# Substitutions in a nanobody against a carrier domain

A phenylalanine projected from a helix of the target, a carrier domain-containing protein from Kibdelosporangium phytohabitans, and the starting nanobody surrounded it with loop and framework residues. All structures and changes in binding described here were predicted, not measured.

Target sequence: MTETLDKRVVTETVAATARMICAEQPDVPEPNSVADLDSFSMVQIILELENIYHVRLLESLEEFDGAEFSELADIIVESAARNQNMG

Starting nanobody: QVQLQESGGGLVQAGGSLRLSCAASGTILSLNDGGWYRQAPGKEREFVAAIFSSGRIRYADSVKGRFTISRDNAKNTVYLQMNSLKPEDTAVYYCAVLRLGSGWKGYELYWGQGTQVTVSS

In silico complex, binder last:
Amino acid sequence: MTETLDKRVVTETVAATARMICAEQPDVPEPNSVADLDSFSMVQIILELENIYHVRLLESLEEFDGAEFSELADIIVESAARNQNMG
Amino acid sequence: QVQLQESGGGLVQAGGSLRLSCAASGTILSLNDGGWYRQAPGKEREFVAAIFSSGRIRYADSVKGRFTISRDNAKNTVYLQMNSLKPEDTAVYYCAVLRLGSGWKGYELYWGQGTQVTVSS
């Protein structure tokens, strides 16, 4: 799959995925950042994003020091670009 | 180190029940977040249920009311009671244990080897 991902669109997808997953829980407010997510919600979100973008993201979380959805989007854009450049 | 051993899978008719177990060694489950994911053929691994160190429980919408997660701290084991099983529940079920450090940097995530659940119509 050869595509160049737009960071703005990817960030919106990250946020939408997080909102969808958190909407399953009573009394959980709409998340605005990674810091608002429980551990299994984060893994669930990552697995959904791996499915959407056909990339591997879980290993990248070991180095993740951010809190913003846009910082997750950076990892996705980088990972997708790497896949296109590696045979 | 941390090892997770799933058991309890098998073949069952639609409407039937199974109880999955995940016995942990090398960690204390009550101090970690524990739970289950599943992966059907040709699909990505998806969340099923979690029991957090706090005791809070969360379910995927597709299993609410049919599946129950629990933890036995004395046996260091997480259970998934699966009732009213449907063919779409057919998957390999993976136990997961997750420990956060200072946020996600340095987190630990452990997976079991998986146990097959097959629901025939």

Residues are numbered sequentially along each chain, not by an antibody convention. The phenylalanine, target Phe40, met binder Asp33, Tyr37, Phe47, Ala50 and Ala96. Each round made one substitution in the parent sequence, meaning the best design so far, and was judged against it.

## Round 1: G106P

Binder Gly106, in CDR3, shared a main-chain hydrogen bond with target Glu62. Proline was expected to reduce affinity sharply, and no reliable binding arrangement emerged. Its ring restricts the backbone and removes the amide hydrogen, either of which could have disrupted this pairing.

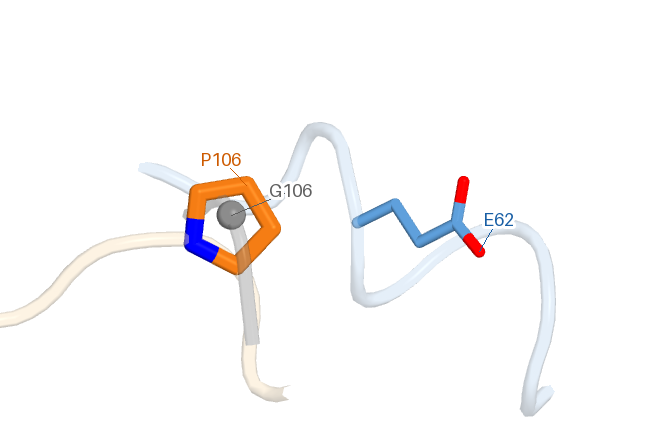
G106P overlaid on the parent's pose near target Glu62, with the old residue gray, the new orange and the target blue. Dashes in these pictures mark polar contacts in a single prediction; the description keeps to bonds found in a majority of the models.

## Round 2: G34A

In the binder's CDR1, Gly34 only grazed target Phe40. Alanine was expected to leave affinity about the same, and was not kept. Its contact was equally marginal, suggesting that a methyl group fitted but added little.

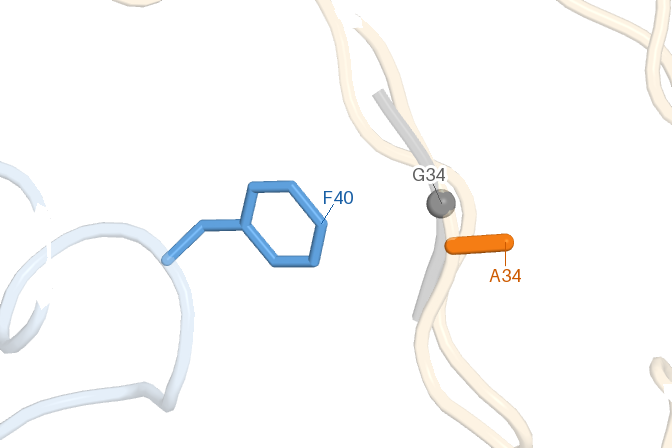
G34A beside target Phe40.

## Round 3: G106T

Threonine replaced binder Gly106, the backbone partner of target Glu62. The variant was expected to be a much weaker binder and could not be placed with confidence. Threonine retains an amide hydrogen, so the difficulty more likely lay in bulk or backbone shape.

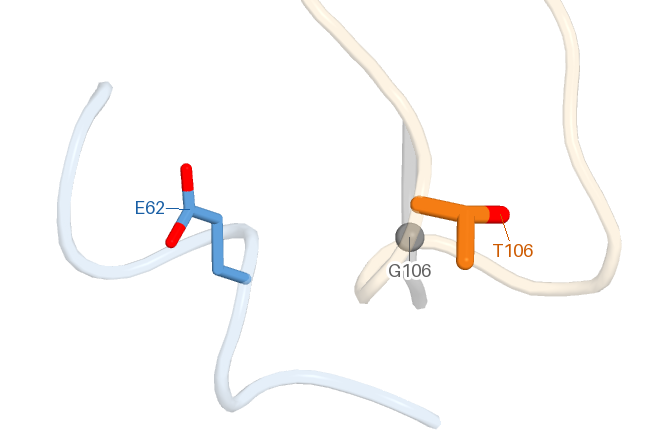
G106T beside target Glu62.

## Round 4: W104I

Binder Trp104, in CDR3, lay against target Ser39, Met42 and Leu61. With isoleucine, a large reduction in affinity was expected. No dependable complex was modelled, perhaps because a short, branched side chain could not cover the same surface as the broad indole.

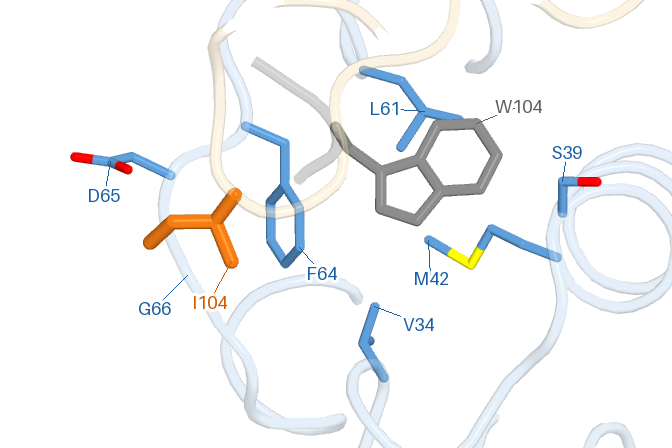
W104I overlaid on the parent's pose, with target residues including Ser39, Met42 and Leu61.

## Round 5: Y59G

Tyr59, in the binder's CDR2, made only glancing contact with target Gln25. The glycine variant was expected to bind about as well as the parent sequence, which was retained. The contact stayed faint, so the ring apparently contributed little.

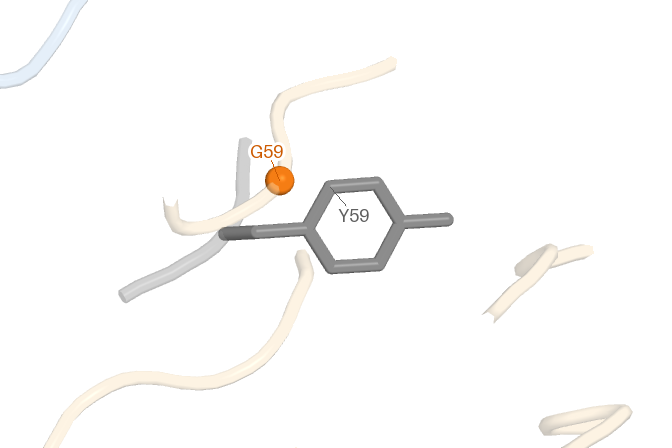
Y59G, with no target residue near enough to be drawn.

## Round 6: G35V

Binder Gly35, in CDR1, lay just within reach of target Phe40. Valine was expected to reduce affinity greatly, and the binding geometry became uncertain. A side chain here may have intruded on the space occupied by the target's ring.

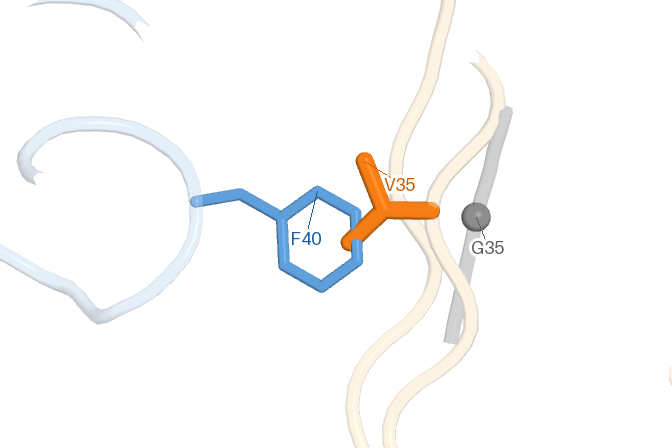
G35V overlaid on the parent's pose near target Phe40.

## Round 7: G106A

Alanine added just a methyl group to binder Gly106, where the backbone bonded to target Glu62. A far weaker binder was expected, with no trustworthy pose. That so small an addition fared like proline and threonine suggested a very tight space, or a turn requiring glycine's unusual backbone angles.

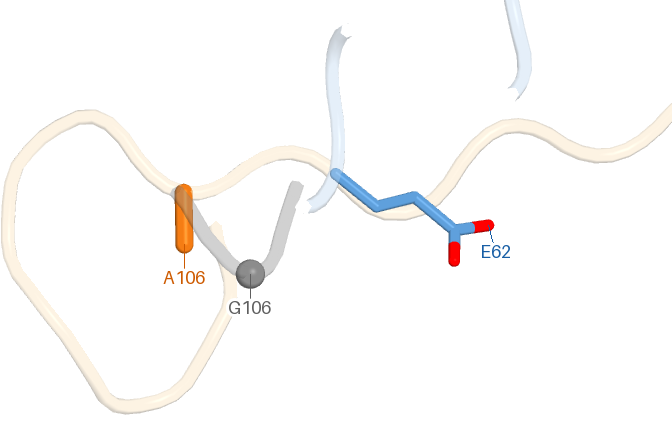
G106A overlaid on the parent's pose near target Glu62.

## Round 8: F52L

Binder Phe52, in CDR2, rested against target Asp38. Substitution with leucine was expected to reduce affinity. The modelled complex was too uncertain to assign contacts, but hydrophobic character alone seemed unable to replace the flat ring.

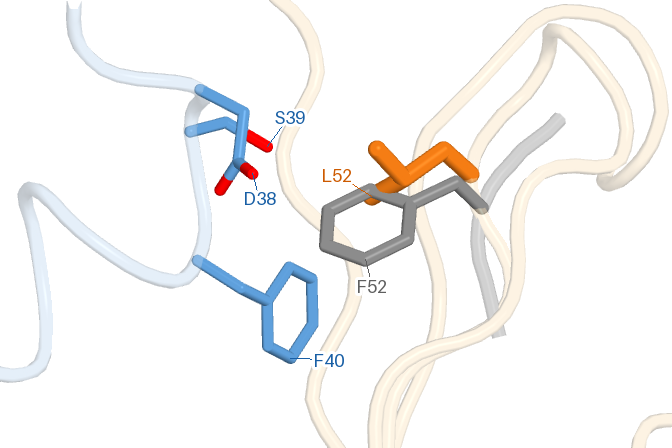
F52L with target Asp38, Ser39 and Phe40.

## Round 9: G35P

Proline took the place of binder Gly35, which brushed target Phe40. This variant was expected to be a much weaker binder, and its position on the target was unresolved. Like valine, proline may have crowded Phe40, and it could also have distorted the binder's strand.

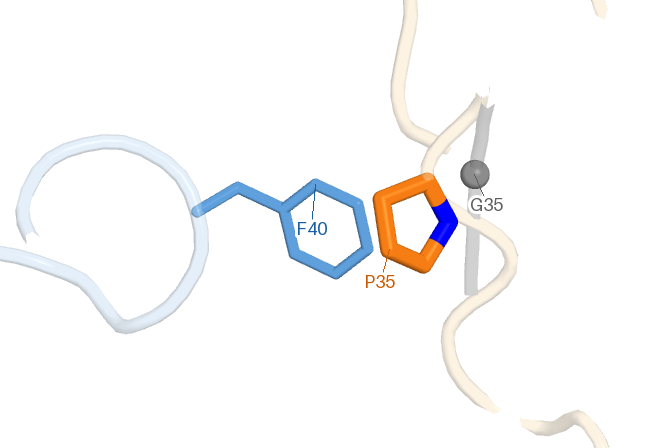
G35P overlaid on the parent's pose near target Phe40.

## Round 10: L98F

In CDR3, binder Leu98 touched target Ser39. Phenylalanine was expected to reduce affinity severely. No convincing pose was found, possibly because the rigid ring was too large to fit against the target helix.

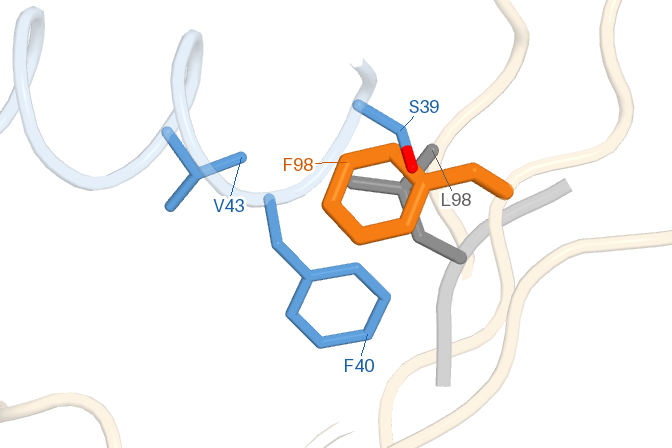
L98F with target Ser39, Phe40 and Val43.

## Round 11: L100S

Binder Leu100, further along CDR3, also leaned on target Ser39. Serine was expected to make a weaker binder.

The new residue held no stable contact. Binder Leu98 reached target Phe40 and binder Trp104 reached target Phe64, but the hydrogen bonds from binder Lys105, Gly106 and Tyr107 to the target backbone disappeared. Leucine had probably braced the loop in a shape that allowed those bonds.

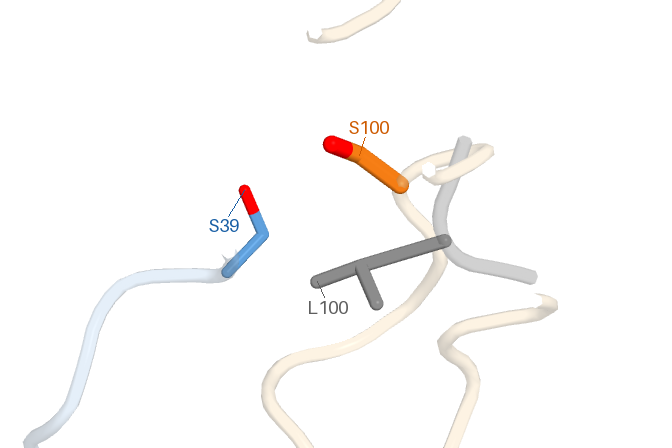
L100S beside target Ser39.

## Round 12: F52N

Asparagine replaced binder Phe52, whose ring adjoined target Asp38. The substitution was expected to reduce affinity.

Asn52 made no lasting contact. Binder Tyr37 and Ala96 also lost their packing against target Phe40, and binder Lys105 lost its main-chain bond to target Phe64. The ring may therefore have helped to seat the wider interface.

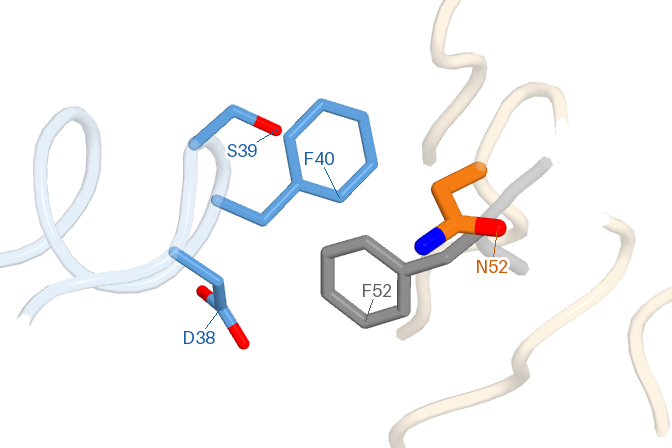
F52N with target Asp38, Ser39 and Phe40.

## Round 13: L98I

Binder Leu98, in contact with target Ser39, was exchanged for its isomer isoleucine. This was expected to enhance affinity, and the variant became the parent sequence.

Ile98 kept the contact with target Ser39 and added one with Phe40. Branching closer to the backbone probably filled space beside the target's ring without the extra bulk of phenylalanine.

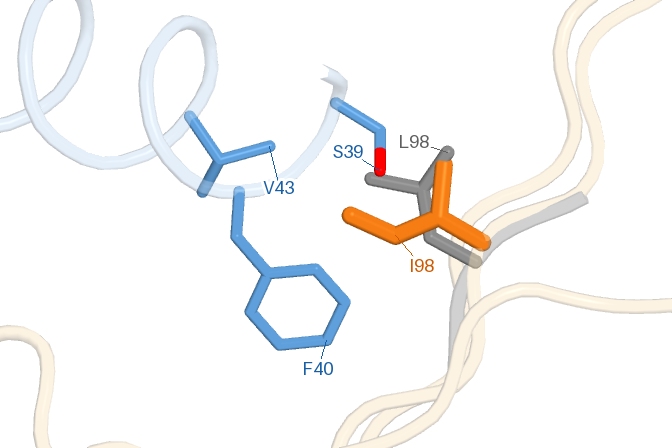
L98I with target Ser39, Phe40 and Val43.

## Round 14: I98M

Binder Ile98, lying against target Ser39 and Phe40, was changed to methionine. A weaker binder was expected, so isoleucine stayed.

Met98 preserved those contacts and also reached target Val43, so the contacts alone did not explain the result. Its flexible chain may have been more costly to hold in place.

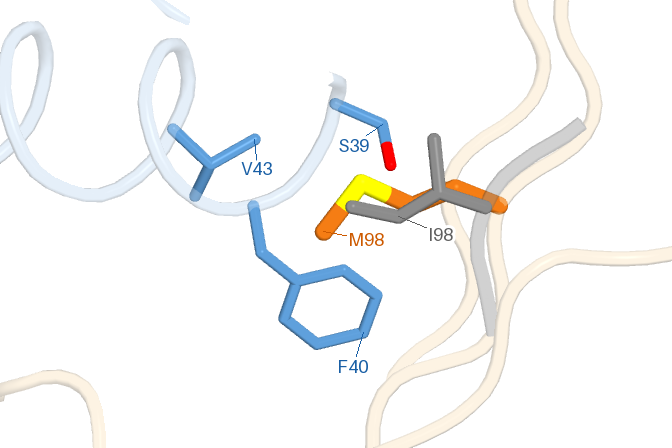
I98M with target Ser39, Phe40 and Val43.

## Round 15: Y107F

Binder Tyr107, in CDR3, hydrogen-bonded to the backbone of target Leu58 and lay across Leu61 and Glu62. Removing its hydroxyl to give phenylalanine was expected to reduce affinity.

Phe107 touched target Val43 and Leu61 but lacked the hydrogen bond. Although binder Trp104 gained contact with target Val34, binder Arg45 parted from target Leu47, and binder Gly106 lost its bond to target Glu62. The hydroxyl likely anchored both the ring and the adjoining loop.

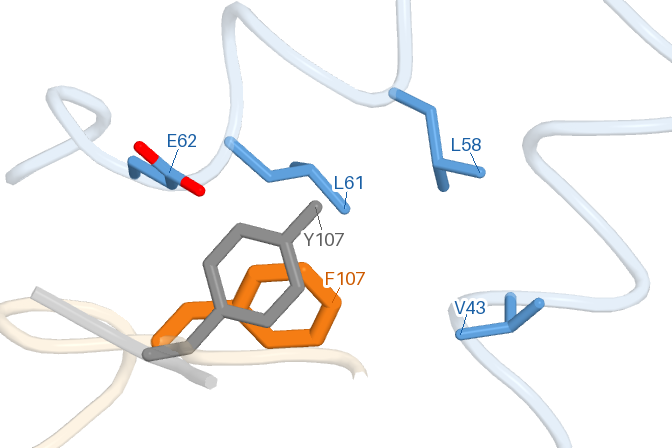
Y107F with target Val43, Leu58, Leu61 and Glu62.

## Round 16: R58G

Binder Arg58, in CDR2, formed a salt bridge with target Asp38, hydrogen-bonded to Ser41 and touched Gln25. The glycine variant was expected to be a stronger binder, and it became the parent sequence, carrying L98I with it.

Gly58 made no persistent contact itself. However, binder Phe47 now met target Gln25 and bonded through its backbone to target Gln44, while binder Asp61 gained a main-chain hydrogen bond with target Glu24. Removing the long side chain may have let the framework settle closer, outweighing the lost polar interactions, which must compete with water.

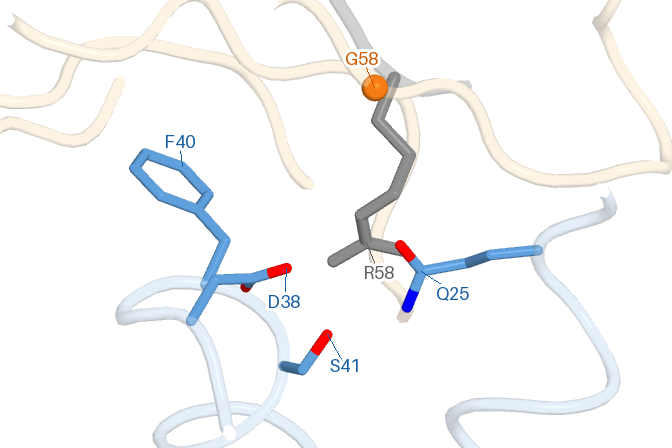
R58G with target Gln25, Asp38, Phe40 and Ser41.

## Round 17: F52Y

Tyrosine added a hydroxyl to binder Phe52, next to target Asp38. The change was expected to reduce affinity and was not carried forward.

Tyr52 hydrogen-bonded to target Asp38 and pressed against both Asp38 and Phe40, but a salt bridge between binder Lys64 and target Asp27 was lost. Accommodating the hydroxyl may have shifted the binder, trading a local gain for a loss elsewhere.

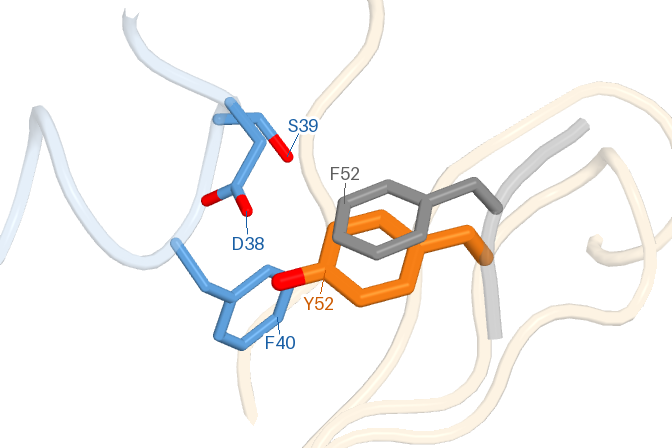
F52Y with target Asp38, Ser39 and Phe40.

## Round 18: W104F

Binder Trp104 now covered target Ser39, Met42, Val43 and Leu61. With phenylalanine in its place, a far weaker binder was expected, and no reliable complex emerged. Together with the isoleucine result, this suggested that the patch needed the full indole, not simply a hydrophobic or aromatic group.

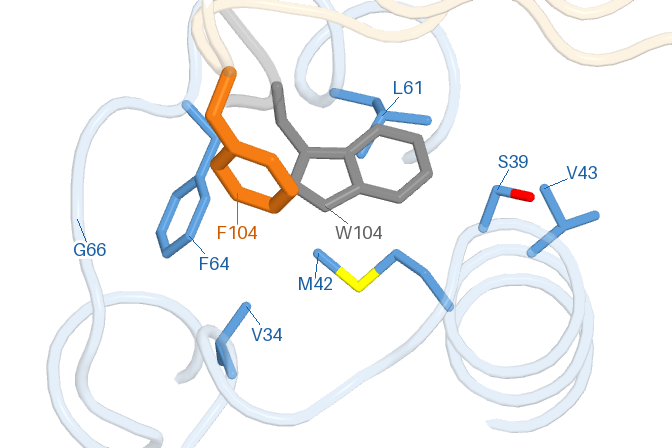
W104F with target residues including Ser39, Met42, Val43 and Leu61.

## The design with R58G and L98I

The best design overall combined L98I with R58G. It was expected to be a far stronger binder than the starting nanobody, although confidence in its modelled interface was only moderate.

Final sequence: QVQLQESGGGLVQAGGSLRLSCAASGTILSLNDGGWYRQAPGKEREFVAAIFSSGRIGYADSVKGRFTISRDNAKNTVYLQMNSLKPEDTAVYYCAVIRLGSGWKGYELYWGQGTQVTVSS

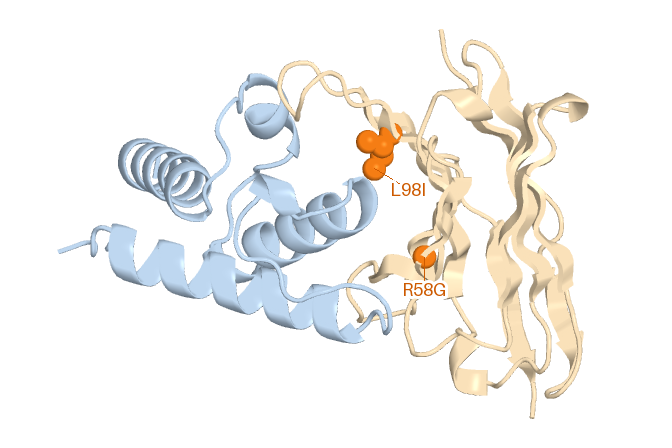
The whole final complex, with the target pale blue, the binder pale orange and the R58G and L98I substitutions as orange spheres.

## What this target wants from a binder

The predictions favored a closely fitted, largely hydrophobic pocket around target Phe40, lined by binder Tyr37, Phe47, Ala50, Ala96 and Ile98. Of these, only position 98 was varied, and isoleucine suited it better than leucine, methionine or especially phenylalanine. Nearby, the binder fared best with glycine at 35 and an unmodified phenyl ring at 52.

In CDR3, the predictions favored leucine at 100 against target Ser39, tryptophan at 104 over target Met42 and Leu61, and glycine at 106 and tyrosine at 107 for bonding to the target backbone. At binder position 58, glycine was preferred to arginine, and target Asp38 still had a salt-bridge partner in the final design, binder Arg56.

The substitutions to avoid were those that added side chains at binder positions 35 or 106, shrank 52, 100 or 104, or removed the hydroxyl at 107. Extra local contacts, as with Met98 and Tyr52, did not by themselves enhance predicted affinity.